Engineer: What surface does this nanobody cover? Its target is Mediator of RNA polymerase II transcription subunit 11 from Heteroscleromorpha, possibly just one domain of it.

Target: MSSTGVERIEKLQKIEQEIGMLLSHAADAIGELSKPNPAQEMVEYKTKDFLKSLETIEQDLSEQIVYLSRVSTTHTHEGSNYGAEKDFELLQLQTALAKKRLNH

Starting nanobody: QVQLVESGGGLVQAGDSLRLSCAASGRTFSDYAMAWFRQAPGKEREFVAAITSDGGGSYYADSVRGRFTISKDNAKNTVNLRMNSLKSEDTAIYYCAASKFESPDFIIRNPQNLYWGQGTQVTVSS

Co-folded model of the target and the binder:
């Protein structure tokens, strides 16, 4: 595994942790709404936290999509398929990791 | 990214009052919810109080509710904890913390996601 591949896995693992936090914020909001007398202010704060967490995930995922687009374009123009094969293998690894974490 | 420095700790008698202050530096203080935690010797760090980023909501542990008051001054970049009717059980190192997230549930469960100060010692003698 190249140092670039290790860096990609680490960034995807961070995004996985952020998704866990998103689910925690959602659970907190649902928990408040399930109370006999939900506090509207508390629901609003918990919803704000959920949305802020979602925004962080969107930003971090967008960075990964931009990286993959740049690497794919660069290697295609060089006429070599070695880099494209490594990038495809990395994408497959990223997808498999994401699927594995979503099944938890 | 945000740096926190606590002050105001010291030695007091049971029944006394004490005011802790936490000065923040760095990025936008008004965007952070703020909290106080404490840790007595040999015990785990425990939640004391939290205040929302806009100062509109405050939350307290049962052990301090009615005795402690948290307040936030976004103009001065400070958060304060006024502690009244101090007991020997209140003896601890008090830590200021900042959170990007508002809810006290998140703050309590996720100490690894908070920015921490260095702590200030409060000792309450009988």

Analyst: It covers a helical surface where the target's M21, H25, M42 and Y45 lie among acidic D28 and D49 and basic K46, K48 and K52. Numbering is sequential along each chain, not by an antibody scheme. All structures and binding effects here are computed rather than measured, and may be mistaken. Each candidate is compared with its parent, the best design so far.

Engineer: Is binding up, down or flat after the nanobody mutation F106Y?

Analyst: Flat, as predicted. This CDR3 ring rests against the target's M21 and H25 with or without the hydroxyl, which finds no new partner. The parent stays.

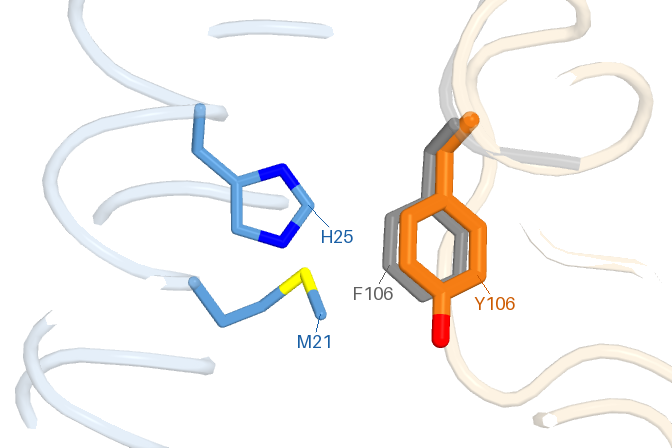
F106Y beside target M21 and H25, with the old side chain gray, the new one orange and target residues blue. Each close-up shows one of several predicted models, with close polar atoms joined by dashes; some don't hold up in repeat predictions, and the text doesn't count them.

Engineer: What do D54E, G57A and N113Y together do to affinity?

Analyst: They sharply reduce predicted affinity. In the parent, CDR2's D54 grazes target Y45, nearby G57 grazes target E41 and Y45, and CDR3's N113 hardly reaches target M21. The candidate has no reliable pose, and such faint contacts neither explain the loss nor single out a mutation. All three are dropped.

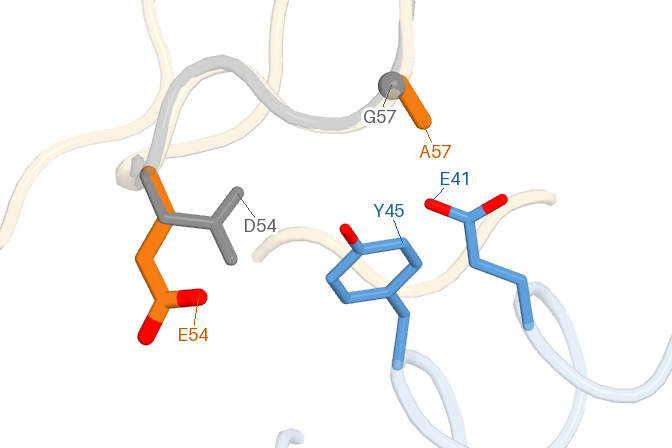
G57A and D54E laid onto the parent's pose, near target E41 and Y45.

Engineer: Is the S53D candidate worse at binding than the parent?

Analyst: No, it is predicted to be better. Serine at this CDR2 position only brushes target K48, whereas aspartate forms salt bridges with both K48 and K52. An acid between two lysines plausibly explains the gain. Elsewhere, binder D31 gains a backbone hydrogen bond to target K52 and binder K100 a hydrogen bond to target T56, though binder E102 now lies near the like charge of target D49. This becomes the parent.

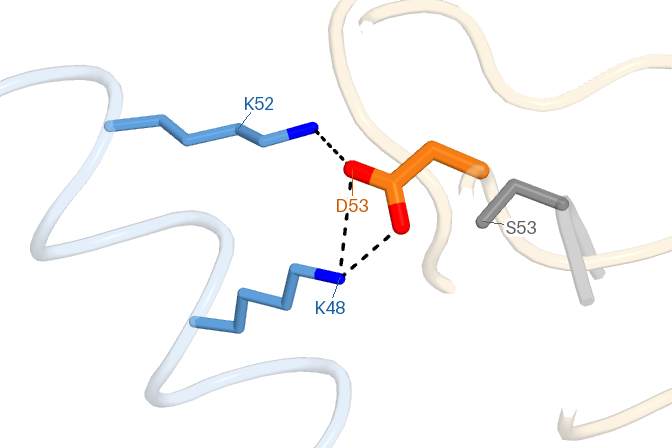
S53D with target K48 and K52.

Engineer: Up, down or flat after E102N?

Analyst: Predicted binding is down, so E102 stays. This CDR3 glutamate lies against target Y45 and K48 and forms a salt bridge with the lysine. Shorter, neutral asparagine keeps the Y45 contact and a backbone hydrogen bond to target D49, but loses K48. Binder S103 also loses its Y45 contact and a hydrogen bond to D49. The acid seems worth having despite the nearby negative charge.

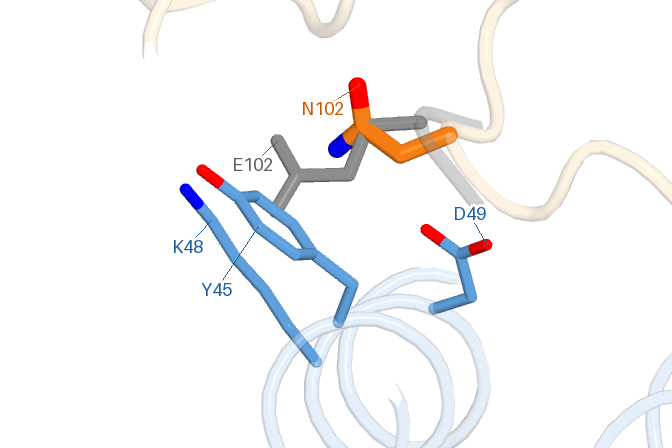
E102N with target Y45, K48 and D49.

Engineer: How does affinity respond to K100F, S103H and F106Y, all in CDR3?

Analyst: It is expected to rise, and all three carry forward. Serine 103 touches target Y45 and K46 and hydrogen-bonds to D49. Histidine keeps those partners, reaches target H25 and D28, and hydrogen-bonds to D28 too. F100 gives up the lysine's contacts with target T56 and leans on K52, keeping its backbone bond there. Y106 still meets target M21 and H25. Meanwhile, binder R109 gains a hydrogen bond to target S24, and binder D53 loses its bridge to K52. Histidine's reach is an attractive explanation, but this candidate cannot apportion credit.

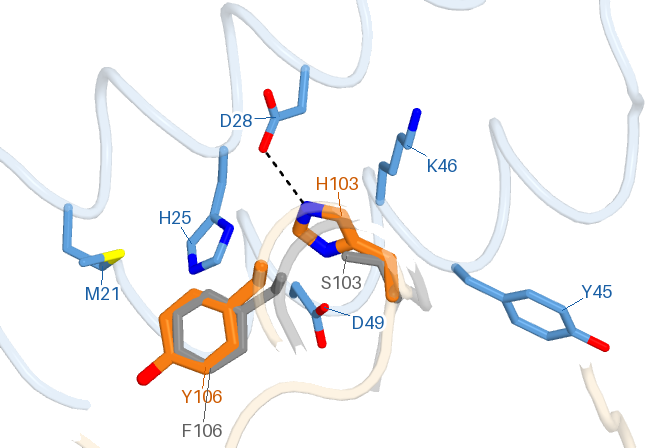
S103H and F106Y with target M21, H25, D28, Y45, K46 and D49.

Engineer: Does L114F bind worse than that new parent?

Analyst: No, it is modelled as better and is kept. Neither side chain at this CDR3 position touches the target steadily. Binder D53 regains its salt bridge to target K52, while binder Y59 loses contact with target M42. The larger ring may influence how the loop sits, but direct contacts don't explain the gain.

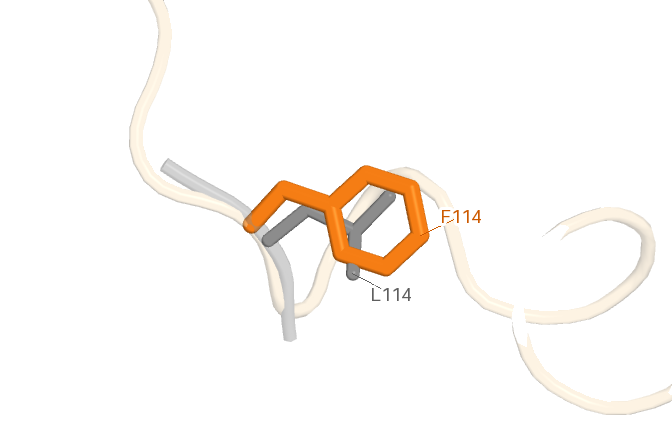
L114F, with no target residue close enough to draw.

Engineer: Which way does binding go with D31E, if either?

Analyst: It stays about level in the prediction. This CDR1 residue makes a backbone hydrogen bond to target K52 either way, so the longer acid appears to add nothing. The parent keeps D31.

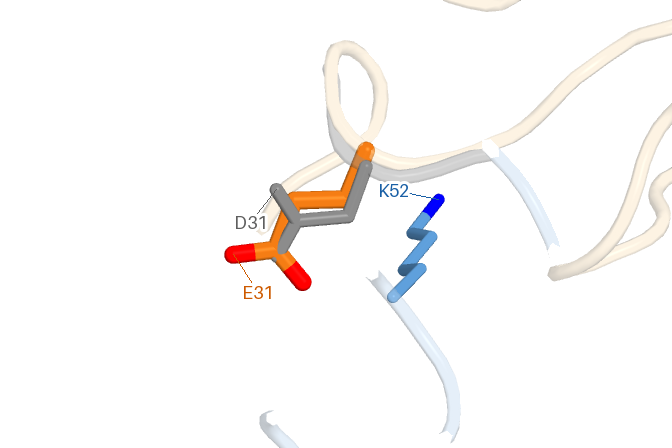
D31E with target K52.

Engineer: What does H103T do to affinity?

Analyst: It greatly reduces computed affinity. Threonine retains contact with target Y45, K46 and D49, including the hydrogen bonds to D49, but loses H25 and D28. With only this position changed, the likely lesson is that a small hydroxyl side chain cannot span the patch as histidine's polar ring does. H103 stays.

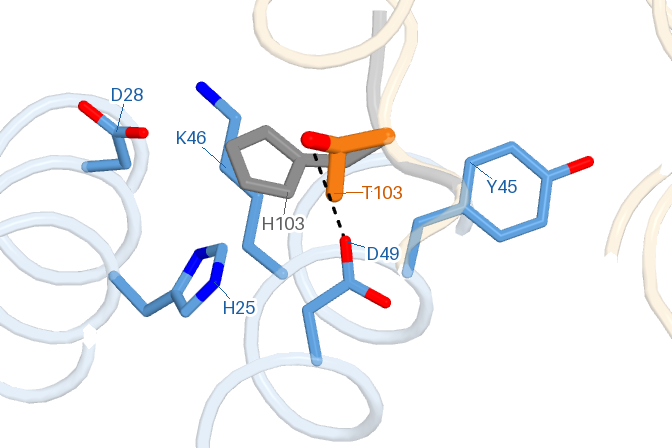
H103T with target H25, D28, Y45, K46 and D49.

Engineer: Is a candidate with D53Y, F101Y and H103R worse than the parent?

Analyst: Yes, it is predicted to be far worse, with no dependable pose, and is set aside. D53Y removes the acid paired with target K48 and K52. F101Y adds a hydroxyl to a CDR3 ring nestled among target M21, H25, D49, K52 and S53. H103R replaces the ring bonded to target D28 and D49 with a long, flexible cation. Any of these could contribute.

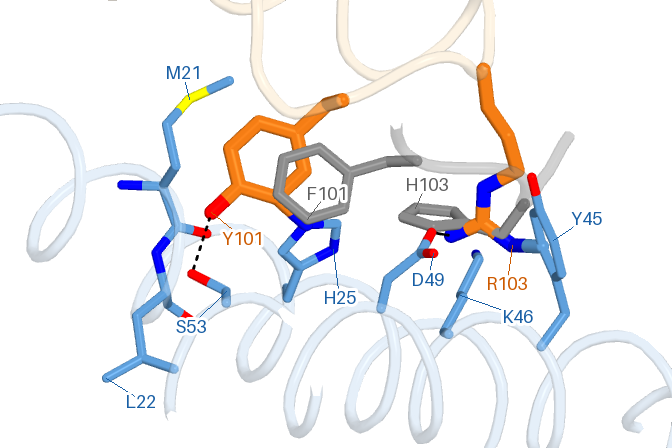
F101Y and H103R with target residues including M21, H25, Y45 and D49.

Engineer: Up, down or flat with D31E, D54E and F101L?

Analyst: Far down in predicted binding, so the parent stands. No trustworthy pose emerges. D31E alone makes little difference, and binder D54 only skims target K48. That casts suspicion on F101L, since leucine may not fill the ring's broad footprint on the target. Still, D54E also appears in an earlier candidate that fares badly, and cannot be cleared.

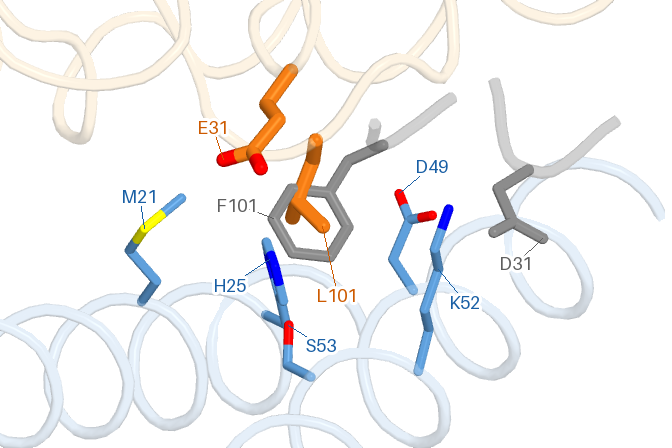
F101L and D31E with target M21, H25, D49, K52 and S53.

Engineer: What happens to affinity with D105G?

Analyst: It is expected to fall steeply. This CDR3 aspartate forms a salt bridge with target K46, although it sits near acidic target D28. Glycine removes the charge and frees the backbone, and either could hurt. The candidate's placement is too uncertain to tell which, and D105 is retained.

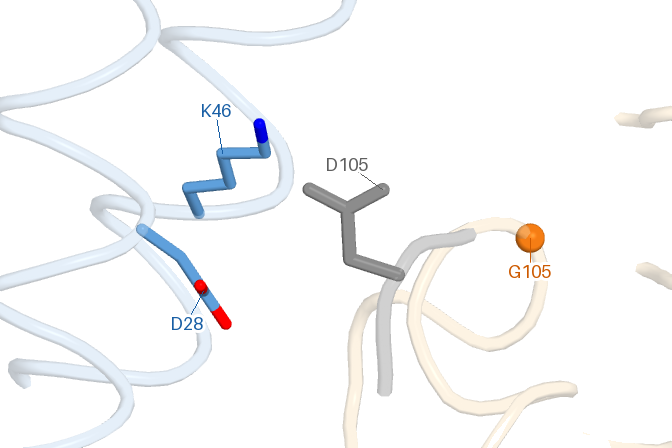
D105G laid onto the parent's pose, near target D28 and K46.

Engineer: Is G57M a weaker binder than the parent?

Analyst: No, the two are about equivalent in the prediction. Glycine in CDR2 scarcely meets target Y45, while methionine lies against both E41 and Y45, and binder E102 picks up contact with Y45 too. The extra packing brings no clear benefit and is not carried forward.

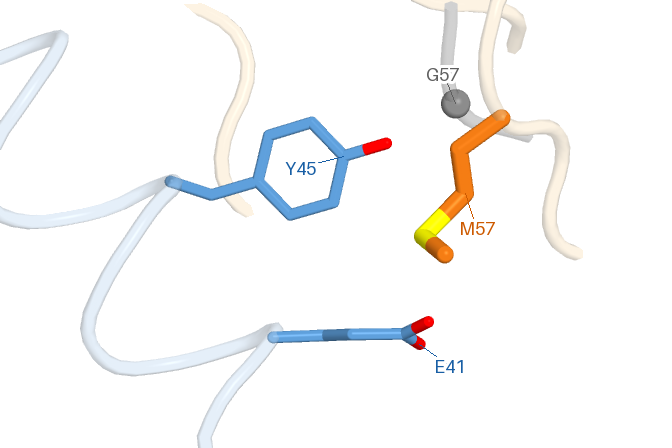
G57M with target E41 and Y45.

Engineer: Does binding rise, fall or hold with S58T, H103S and R109K?

Analyst: It is predicted to fall, and none is kept. CDR2 position 58 loses its faint touch on target Y45. Serine 103 still hydrogen-bonds to target D49 but gives up H25 and D28, and lysine at CDR3 position 109 loses arginine's salt bridge to D28. Binder P104 gains contact with Y45. Letting go of D28 is a plausible cause, though the mutations aren't separated, and the contacts don't establish why this loss is milder than with H103T.

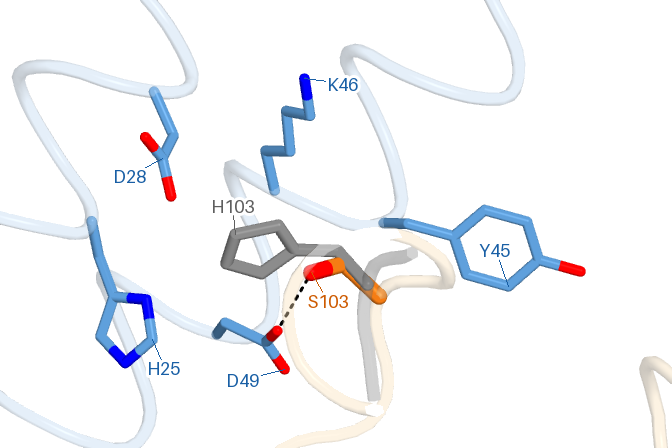
H103S with target H25, D28, Y45, K46 and D49.

Engineer: What is the effect of Y59A on affinity?

Analyst: A large predicted reduction. In the parent, this CDR2 tyrosine rests on target Y45. Alanine leaves only a methyl group, and the candidate cannot be placed reliably. The ring may matter for that contact, for supporting the binder's own loops, or both. Y59 stays.

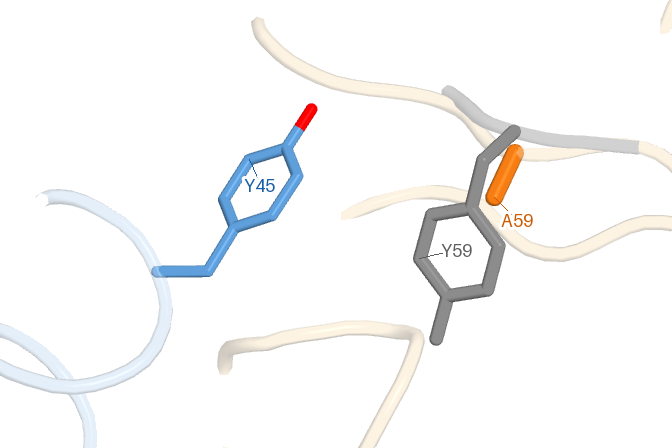
Y59A laid onto the parent's pose, beside target Y45.

Engineer: Is the D54N candidate worse at binding?

Analyst: No, it is computed to be about the same. Acid and amide alike only graze target K48, suggesting that this CDR2 charge contributes little, unlike that of neighbouring D53. The parent is unchanged.

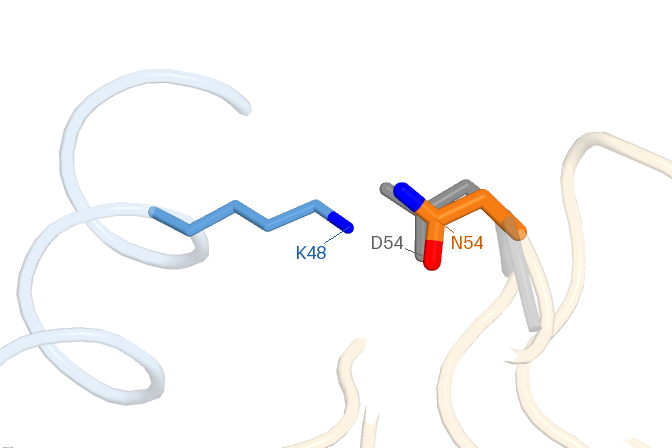
D54N with target K48.

Engineer: Up, down or flat after D31R, T52Y and E102K?

Analyst: Sharply down in the prediction, with no credible pose, so all are discarded. In the parent, D31 makes a backbone bond to target K52, CDR2's T52 touches target Y45, and E102 pairs with target K48. Two charge reversals near lysines could cause repulsion, and tyrosine could crowd Y45, but their shares are unknown.

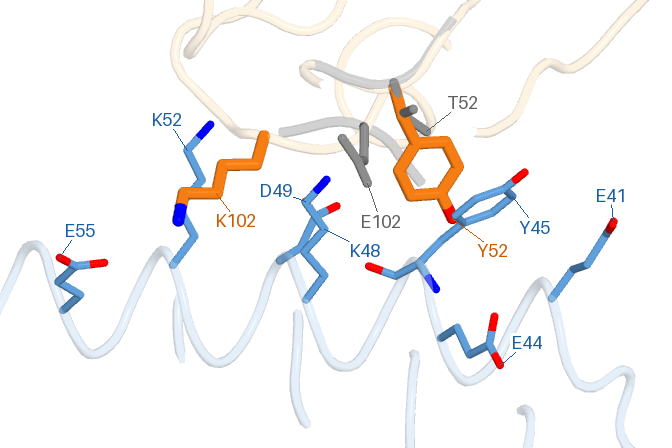
E102K and T52Y laid onto the parent's pose, with target residues including Y45, K48, D49 and K52.

Engineer: What does E102R alone do to affinity?

Analyst: It lowers modelled affinity drastically and leaves the pose unresolved. Arginine might seem suited to target D49, but it replaces the salt bridge to target K48 with a like charge. Together with E102N, this suggests that pairing with the lysine matters more than avoiding the aspartate. E102 remains.

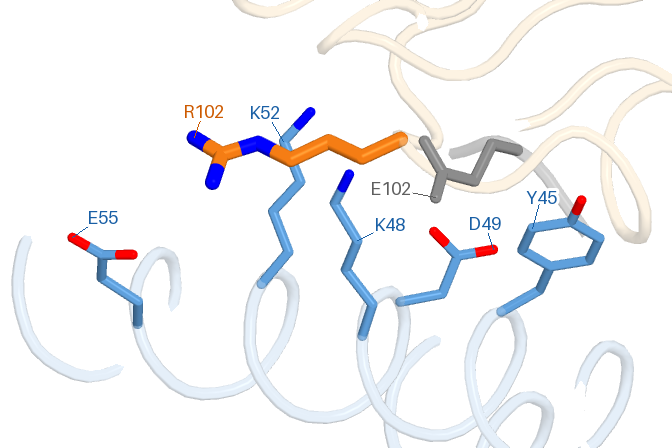
E102R laid onto the parent's pose, with target Y45, K48, D49, K52 and E55.

Engineer: Which design is best overall?

Analyst: The one carrying S53D, K100F, S103H, F106Y and L114F. It is predicted to bind far better than the start, with a confidently modelled interface.

Its sequence: QVQLVESGGGLVQAGDSLRLSCAASGRTFSDYAMAWFRQAPGKEREFVAAITDDGGGSYYADSVRGRFTISKDNAKNTVNLRMNSLKSEDTAIYYCAASFFEHPDYIIRNPQNFYWGQGTQVTVSS

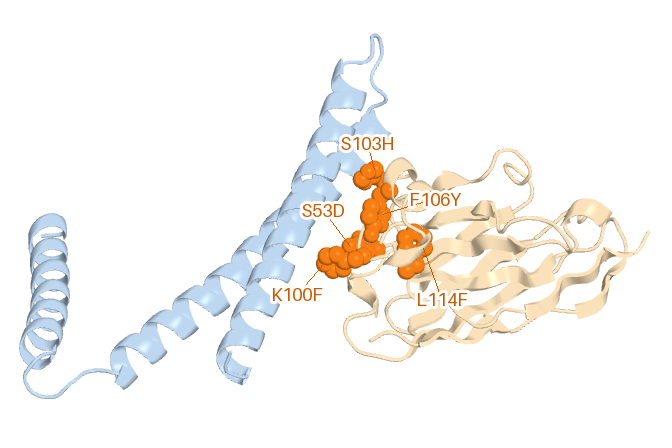
The whole final complex, with the target pale blue, the binder pale orange and side chains that differ from the start as orange spheres.

Engineer: So what does this target want from a binder?

Analyst: The predictions favor acids facing its lysines: binder D53 at target K48 and K52, E102 at K48, and D105 at K46. They favor histidine at binder position 103, linking target D28 and D49, and the tyrosine at 59 against target Y45. The best design also covers target M21 and H25 with aromatic rings at 101 and 106 and pairs binder R109 with target D28, though the evidence for F101 and R109, as for F100, comes only from combined mutations. Phenylalanine at 114 appears to help indirectly.

The predictions are indifferent to a hydroxyl at binder position 106, a longer acid at 31, an amide at 54 or methionine at 57. They argue against neutralizing or reversing the charge at 102, shrinking 103, or stripping the side chains from 59 and 105.